# Interface mutations in a minibinder against a STAS domain-containing protein

The target was a STAS domain-containing protein from Bacillales.

Target sequence: MTSLTKVADYFTENKESLAVEIVENVLNRMKLEIPEWEKELAVAMYIEFFGFLGVSVHCDKDTVPEDLVEWSKKNGEREASEDGRISEILIRYPATRDVFIEFMTNIGLMYDLSLEEHAILIKRINTMLDISLTETLLAYERKSDQIMEETKREMDELSAPVVPIRDGVAVLPLIGTIDYSRAAYLLDKVVPRIAEMELNYLIVDFSGILTIDIEIVQYLYNIESVLRLLGINTIVTGLRPDLAQTVVLAGIDMTVIQTFGHVKQALESIE

Starting binder sequence: MKKLKIDDELLEEILEAFEEFVEEGLDDGFPYVEKYGPYAVVFYAAYLAYELDDEDEFFELLDEAVE

In silico complex, binder last:
């Protein structure tokens, strides 16, 4: 039995107490306080880490345990879902690495590891920590992107509610940025709903628009043509000067479209 | 149409932001859209109710947009 194998047996047989000591040393070094549930998760992971490190030494193979990868993915996903900052995860890795290396070096000295045996142990520790960090970051990015895309889809559906305000009259507020996805949603889902409402007038309010491209304005103008064929008169409100300039640049004749500063003025014009 | 879930604290924050917006005038742009994302519809509901002097429009829009 080699000295390295004895060290692997030691940390495998003592993984529970070592995991607790490492977590406490990292927290103390960083002067960091965390909830008990987070501490328990860290201890459970370090217990598993020692088990896989032991297997790695005994099998002479740099293997990445699936449960370490899965834990790392869950950690990244949780941080993204809770609006956490990825930097709070990242700043723990230097201290964690230092504590792991110090603990393993002291154990290695107790078992008289050679320089080459110590280098193997340190390489395996660093490989596992680097993979854990990488998988955490990738999972954080994927989850953050997923949340952003879901939020955008929800905004598309909500920022185009059609609000009846009197018999035959409704308001369609346009809020935020309109891209082709939102413009297509308006044509495919909102226009049919408007057609069922038996409207004489639709007030399209641009007061909440951040930006809009010329091509999207042209697409929205085509939607107006559909509404006109349905017998619905379109009134535009809330066009601030920069948006009005975009409408003109899109080639839309402003003289044929009724416009007002805000919804109240448009409503008064119908009376 | 999918509705947003909103807690009472966020709802109150948005309505307070609307009251401040009214005190400063209605012409200063739309920072609430960037800050609140999809919850900007709550701000717009308050705006519409204020503009039309009709509280019912606020509740009608919210019933369509929010749980």
């Amino acid at each position: 039995m080699t000295s390295l194998t004895k060290v692997a047996d030691y940390f495998t047989e003592n993984k529970e107490s070592l995991a607790v000591e490492i977590v406490e040393n990292v927290l103390n070094r960083m002067k960091l306080e965390i909830p008990e549930w987070e501490k328990e998760l860290a201890v459970a992971m370090y217990i598993e880490f020692f088990g896989f490190l032991g297997v790695s030494v005994h099998c002479d193979k740099d293997t990445v345990p699936e449960d370490l990868v899965e834990w790392s993915k869950k950690n990244g996903e949780r941080e993204a879902s809770e609006d956490g900052r990825i930097s709070e995860i990242l700043i723990r890795y230097p201290a964690t690495r230092d504590v792991f290396i110090e603990f393993m070096t002291n154990i290695g000295l107790m078992y008289d590891l050679s320089l080459e045996e110590h280098a193997i142990l340190i390489k395996r520790i660093n490989t596992m920590l680097d993979i854990s960090l990488t998988e955490t970051l990738l999972a954080y990015e994927r989850k953050s992107d997923q949340i952003m895309e879901e939020t955008k889809r929800e905004m598309d559906e909500l920022s185009a509610p059609v609000v009846p305000i009197r018999d035959g009259v409704a308001v369609l507020p346009l809020i935020g940025t309109i891209d082709y996805s939102r413009a297509a949603y308006l044509l495919d889902k909102v226009v049919p709903r408007i057609a069922e409402m038996e409207l004489n007038y639709l007030i399209v309010d641009f007061s909440g628009i951040l930006t809009i491209d010329i091509e999207i304005v042209q697409y929205l103008y085509n939607i107006e043509s559909v509404l006109r064929l349905l017998g619905i008169n379109t009134i535009v409100t809330g066009l601030r000067p920069d948006l009005a300039q975009t409408v003109v640049l899109a080639g839309i004749d402003m003289t044929v479209i009724q416009t007002f500063g805000h919804v109240k003025q448009a409503l008064e014009s119908i009376e | 149409m999918k509705k947003l879930k909103i807690d009472d604290e966020l709802l109150e924050e948005i309505l307070e932001a609307f009251e401040e917006f009214v005190e400063e005038g209605l012409d200063d742009g739309f920072p609430y859209v960037e800050k609140y994302g999809p919850y900007a519809v709550v701000f717009y509901a308050a705006y519409l109710a204020y503009e039309l002097d009709d509280e019912d429009e606020f509740f009608e829009l919210l019933d369509e947009a929010v749980e």

All structures and binding effects described here came from computation rather than measurement.

## Helices 3 and 4 and the flanking positions

With E57D in place, predicted binding stayed about level with that of the starting design, which remained the reference. Binder E57, in helix 4, had rested against target I165, whereas the shorter aspartate made no persistent contact. The glutamate's contact therefore appeared to contribute little.

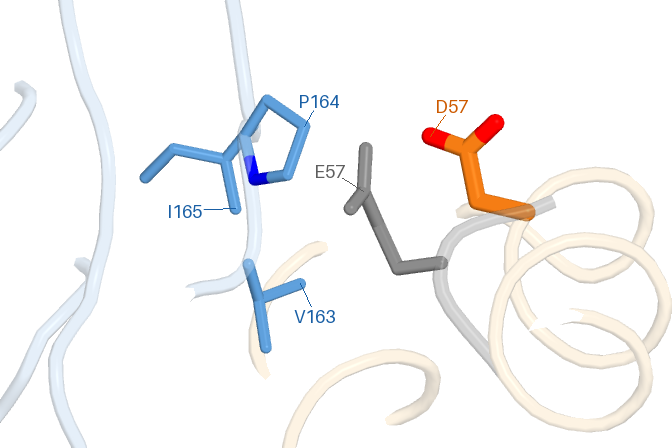
E57D beside target V163, P164 and I165, with the old side chain in gray, the new one in orange and target residues in blue. Here and below, any dashes link polar atoms that lie close in one sampled model; the text counts only contacts that most of the models share.

When K2R and E51R were made together, the binder was predicted to bind worse. Binder K2, in the N-terminal loop, had grazed target E154, E157 and L158, while E51 in helix 3 had packed against target H262 and K264. The variant could not be placed reliably on the target. K2R preserved charge, but E51R reversed it beside a lysine, making it the likelier cause.

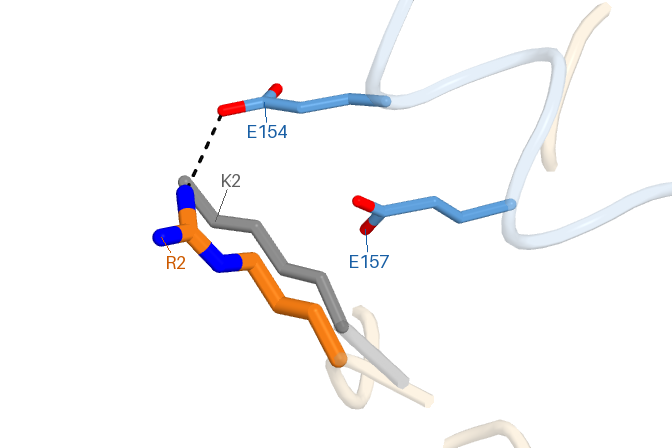
K2R with target E154 and E157.

For L4Y with E51D, the predicted direction of binding was downward. Binder loop residue L4 had made a hydrophobic contact with target L158. Tyrosine added bulk and a hydroxyl there, while aspartate kept the charge at position 51 but shortened its reach toward target H262 and K264. No dependable complex emerged to show which change mattered.

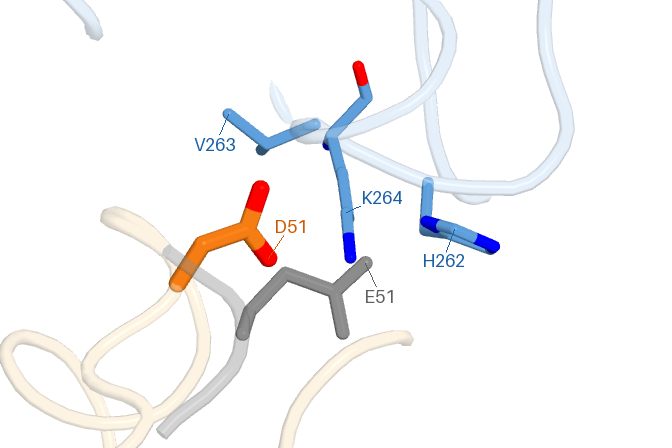
E51D, overlaid on the reference pose, with target H262, V263 and K264.

Weaker binding was computed for Y32V with Y44H. Binder Y32, in helix 2, had no lasting target contact, but Y44 in helix 3 had packed against target P173, I175 and D205 and hydrogen-bonded to D205. The variant's binding mode was uncertain. Histidine plausibly could not reproduce both the ring packing and the reach of the tyrosine hydroxyl, although Y32V may also have contributed.

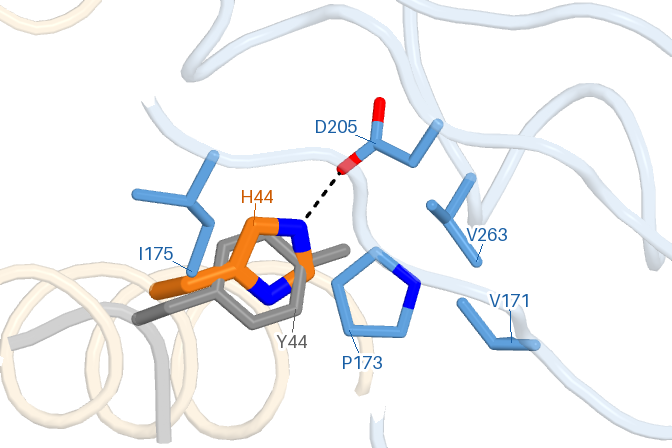
Y44H with target V171, P173, I175, D205 and V263.

With M1Y, G37F and L52T in place, predicted binding fell sharply. In the binder's loops, M1 had brushed target E157, A160, P161 and R193, and G37 had brushed target M155. Binder L52, in helix 3, had lain against target K264. The variant had no reliable pose, so crowding by the new rings, loss of glycine's flexibility and reduced packing by threonine all remained possible causes.

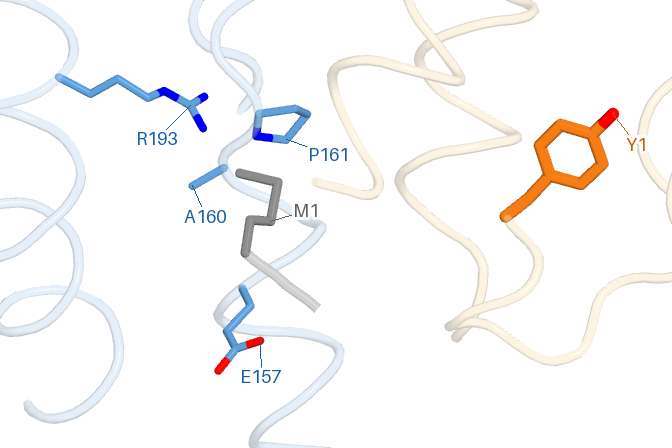
M1Y, overlaid on the reference pose, with target E157, A160, P161 and R193.

When E51R was made alone, the binder was again expected to bind worse, so K2R was not needed for a decline. The glutamate's packing against target H262 and K264 gave way to an unresolved binding mode. A long, positive side chain was probably ill suited to the neighborhood of that lysine.

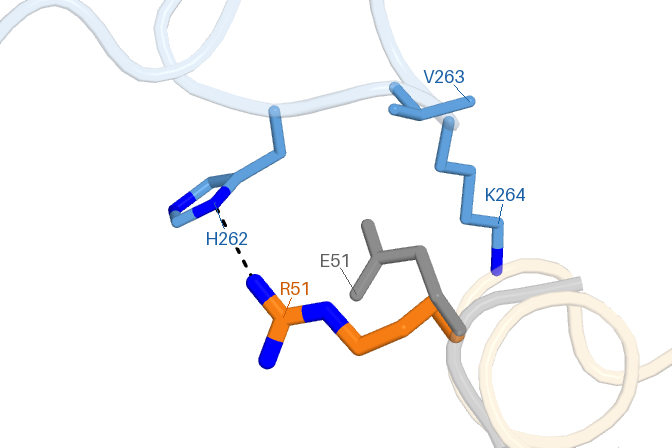
E51R with target H262, V263 and K264.

For E34V, G37Y and L48W together, modelled binding moved steeply downward. Binder E34 in helix 2 had contacted target L210, G37 had skimmed target M155, and L48 in helix 3 had packed against target V163. The variant could not be positioned with confidence. Large rings in place of glycine and leucine may have prevented the surfaces from closing, but no single mutation could be blamed.

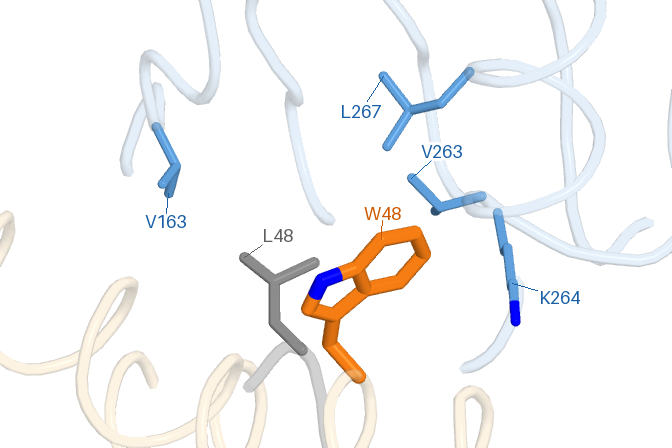
L48W with target V163, V263, K264 and L267.

Much weaker binding was computed for Y47N with L48I, neighbors in helix 3. Binder Y47 had only lightly touched target D205, S207 and H262, while L48 had met target V163. Asparagine removed an aromatic surface, and isoleucine moved the side-chain branch closer to the backbone. Either might have disturbed the helix or its fit, though no trustworthy pose was available to show this.

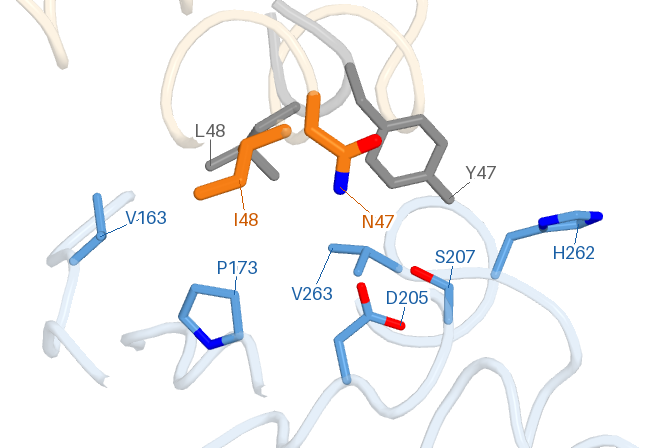
L48I and Y47N with target V163, P173, D205, S207, H262 and V263.

With E57L and L61M in place in helix 4, predicted binding rose, and this variant became the reference. Binder E57 had packed against target I165, whereas L57 lightly touched V163, P164 and I165. Binder M61 kept the leucine's contact with target V163 but not that with P161. The contacts alone did not explain the gain, although removing a charge beside this hydrophobic strand may have helped.

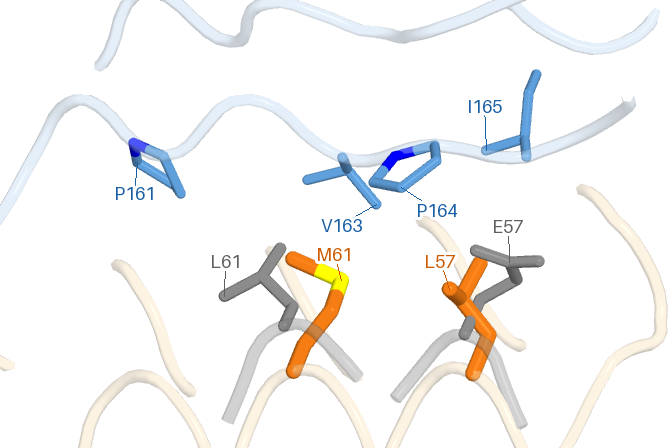
E57L and L61M with target P161, V163, P164 and I165.

## Helices 2 and 3 against the target's S207–L210 and H262–K264 segments

When F30R, V41I and E51Q were added, the binder was predicted to bind better, and all three were carried into the new reference. In helix 2, binder F30 had lain against target S207 and G208. R30 instead reached target L210 and R240, despite the latter's like charge. In helix 3, binder V41 had grazed target P161 and I175, and the larger I41 packed against P161.

Binder Q51 exchanged the glutamate's packing against target H262 and K264 for packing against V263 and K264, and hydrogen-bonded to their backbone. A neutral amide can both donate and accept hydrogen bonds, which may have suited this site. Binder L48 meanwhile lost its contact with target V163. The gain could not be assigned to any one mutation.

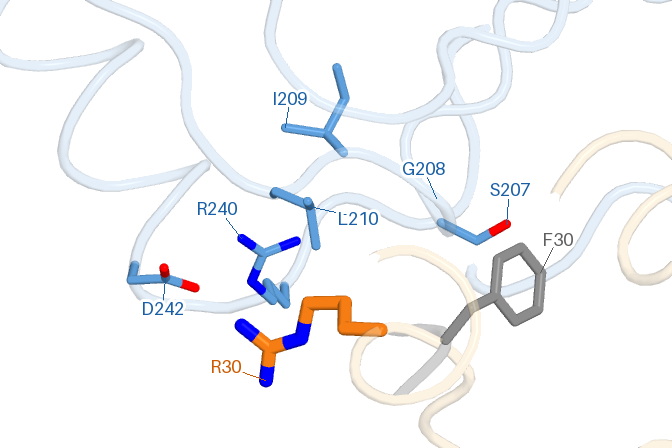
F30R with target S207, G208, I209, L210, R240 and D242.

For L52W alone, the predicted direction was sharply downward. In the reference, binder L52 nestled against target I165, V263 and K264, whereas the tryptophan variant had no well-defined placement. The indole was probably too large for a space that accommodated leucine.

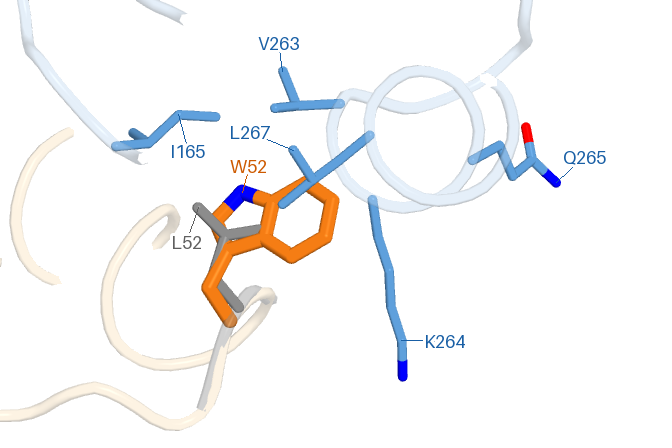
L52W, overlaid on the reference pose, with target I165, V263, K264, Q265 and L267.

Tighter binding was computed for G29V, which became the reference. Binder G29, in helix 2, had made no persistent target contact, whereas valine packed against target S207. Nearby, binder D27 gained packing and a hydrogen bond with target H262, and binder R30 formed a salt bridge with target D242. The added side chain may thus have both filled a gap and settled its neighbors against the target.

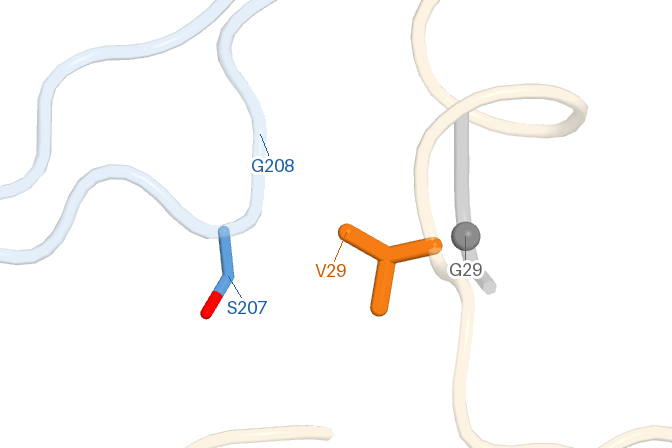
G29V with target S207 and G208.

With L4M, A40M and L52F in place, predicted binding fell steeply. Binder M4 kept the contact with target L158, M40 in helix 3 packed against target I175 where alanine had only grazed it, and F52 added target L267 to the leucine's partners. Binder M1 also gained contact with target P161. However, binder D27 lost its packing and hydrogen bond with target H262, and Q51 lost its bond to the backbone of target V263. The extra bulk may have displaced these polar groups.

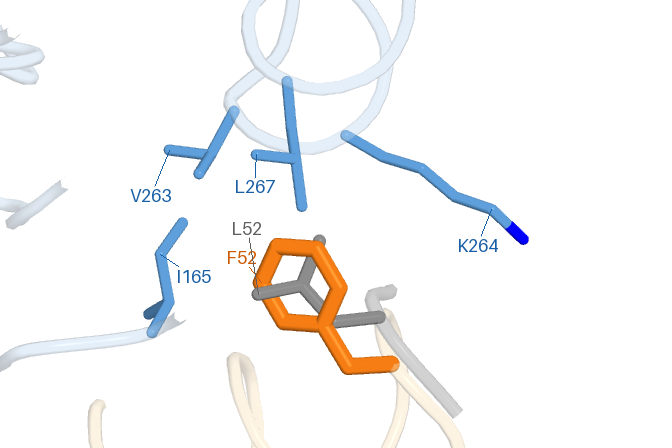
L52F with target I165, V263, K264 and L267.

When V29M and Y47H were made, the binder was expected to bind worse. Binder M29 lay against target G208 rather than S207, and H47 brushed only S207, where tyrosine had also reached target D205 and H262. Binder D27 lost its hold on target H262, and R30 its salt bridge with target D242. The interactions that had accompanied G29V were thus undone, though either mutation could have been responsible.

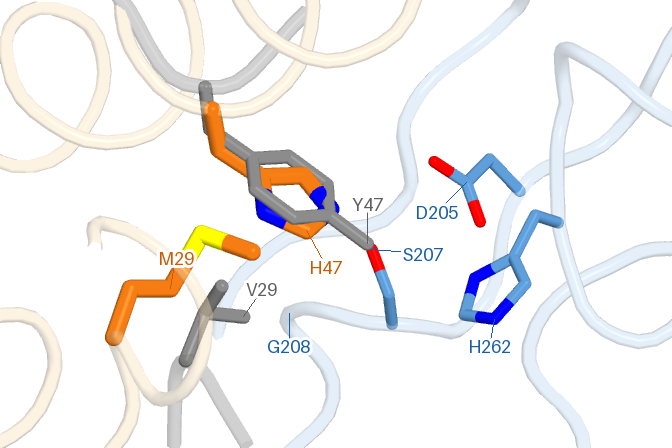
V29M and Y47H with target D205, S207, G208 and H262.

For L48F alone, modelled binding moved strongly downward. Binder L48 had contacted target V263 in the reference, and phenylalanine extended to V171 and P173 as well. Binder Y44, however, traded its hydrogen bond with target D205 for one to the backbone of target G208. Binder D27 no longer packed against target H262, and the R30 salt bridge disappeared. The ring seemed to fit only by rearranging the surrounding interface.

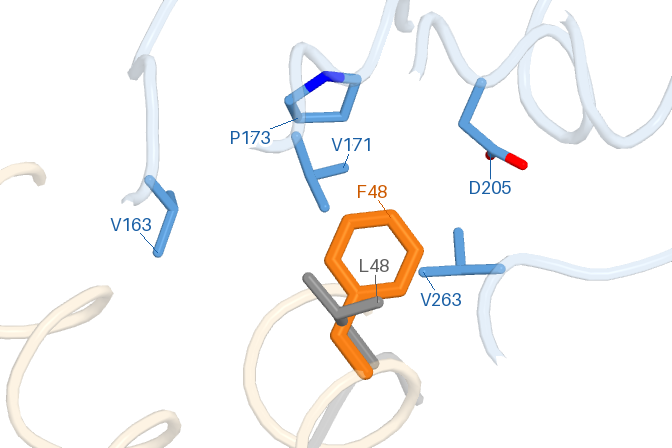
L48F with target V163, V171, P173, D205 and V263.

## Helix 2 beside target G208, L210 and R240

Essentially unaltered binding was computed for V29I with R30V, and the reference was retained. Binder I29 kept the contact with target S207 and added G208. V30 only skimmed target S207, I209, L210 and R240, giving up the arginine's packing and its salt bridge with D242, but also removing the like charge beside R240. These gains and losses may have offset one another.

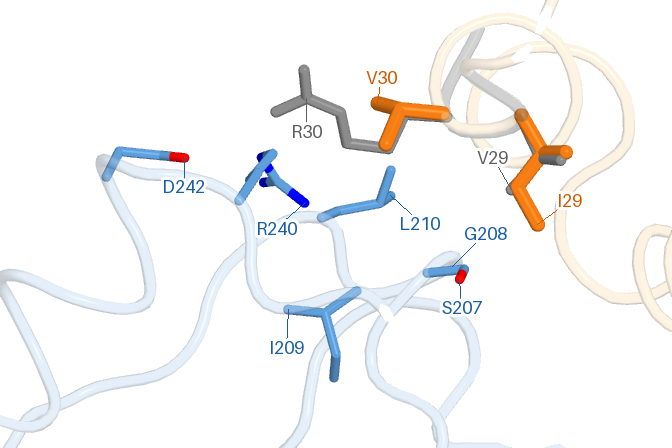
R30V and V29I with target S207, G208, I209, L210, R240 and D242.

With D27L, R30F and V33S in place, predicted binding dropped far below that of the reference. Binder loop residue D27 had hydrogen-bonded to target H262, whereas leucine found no stable partner. F30 packed against target G208, L210 and R240 but could not form the salt bridge. S33 hydrogen-bonded to the backbone of target G176 and G208 and still packed against G208, but lost the valine's contacts with I175 and L210. Binder L52 also lost contact with target V263. The new hydrogen bonds apparently did not compensate for these combined losses.

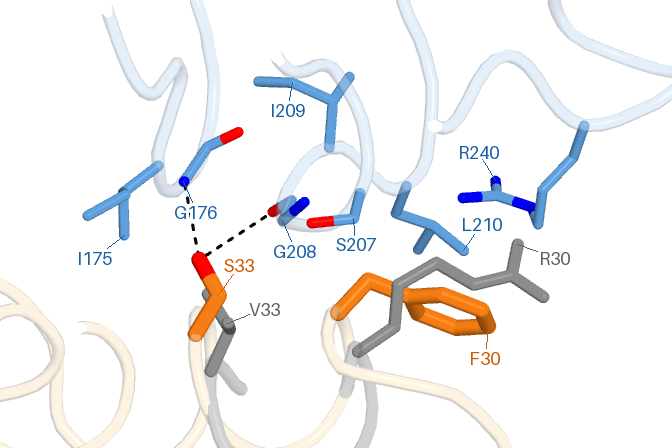
R30F and V33S with target I175, G176, S207, G208, I209, L210 and R240.

When E24T, R30F and V33I were made, the binder was predicted to bind far worse. Binder position 24, in helix 1, had no steady partner before or after. F30 contacted only target L210, I33 retained target I175 and G208 but lost L210, and binder D27 ceased to pack against target H262. This variant and the preceding one both combined R30F with a replacement of V33, so the two positions' effects could not be separated.

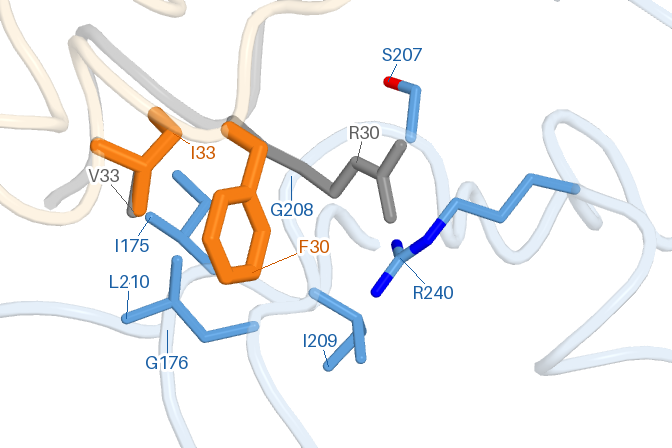
R30F and V33I with target I175, G176, S207, G208, I209, L210 and R240.

## The whole interface

The best design was the reference established by G29V. It carried G29V, F30R, V41I, E51Q, E57L and L61M, had a confidently modelled interface, and was predicted to bind far better than the starting design.

Final binder sequence: MKKLKIDDELLEEILEAFEEFVEEGLDDVRPYVEKYGPYAIVFYAAYLAYQLDDEDLFFEMLDEAVE

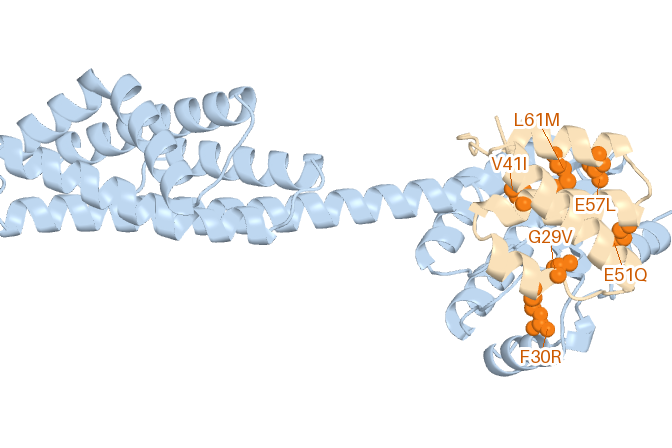
The final complex, with the target in pale blue, the binder in pale orange and the side chains that differ from the start as orange spheres.

The predictions favored moderately sized nonpolar side chains along helices 3 and 4. Binder L48 met target V263, L52 met I165, V263 and K264, I41 met P161, and L57 and M61 covered the target's V163–I165 strand. In helix 2, they favored a small branched residue at binder position 29 against target S207, and retention of V33 against target I175, G208 and L210.

The favored polar pairings were binder Y44 with target D205, binder D27 with target H262, and binder Q51 with the backbone of target V263 and K264. Binder R30 paired with target D242, but valine was tolerated there alongside V29I. Of the retained mutations, only G29V was tested alone, so support for the others applied to them as groups.

The clearest changes to avoid were arginine at binder position 51, phenylalanine at 48 and tryptophan at 52, each of which weakened predicted binding on its own. Every variant with an aromatic residue at 48 or 52 fared far worse, and the predictions did not favor extra packing where it came at the cost of the existing polar pairings.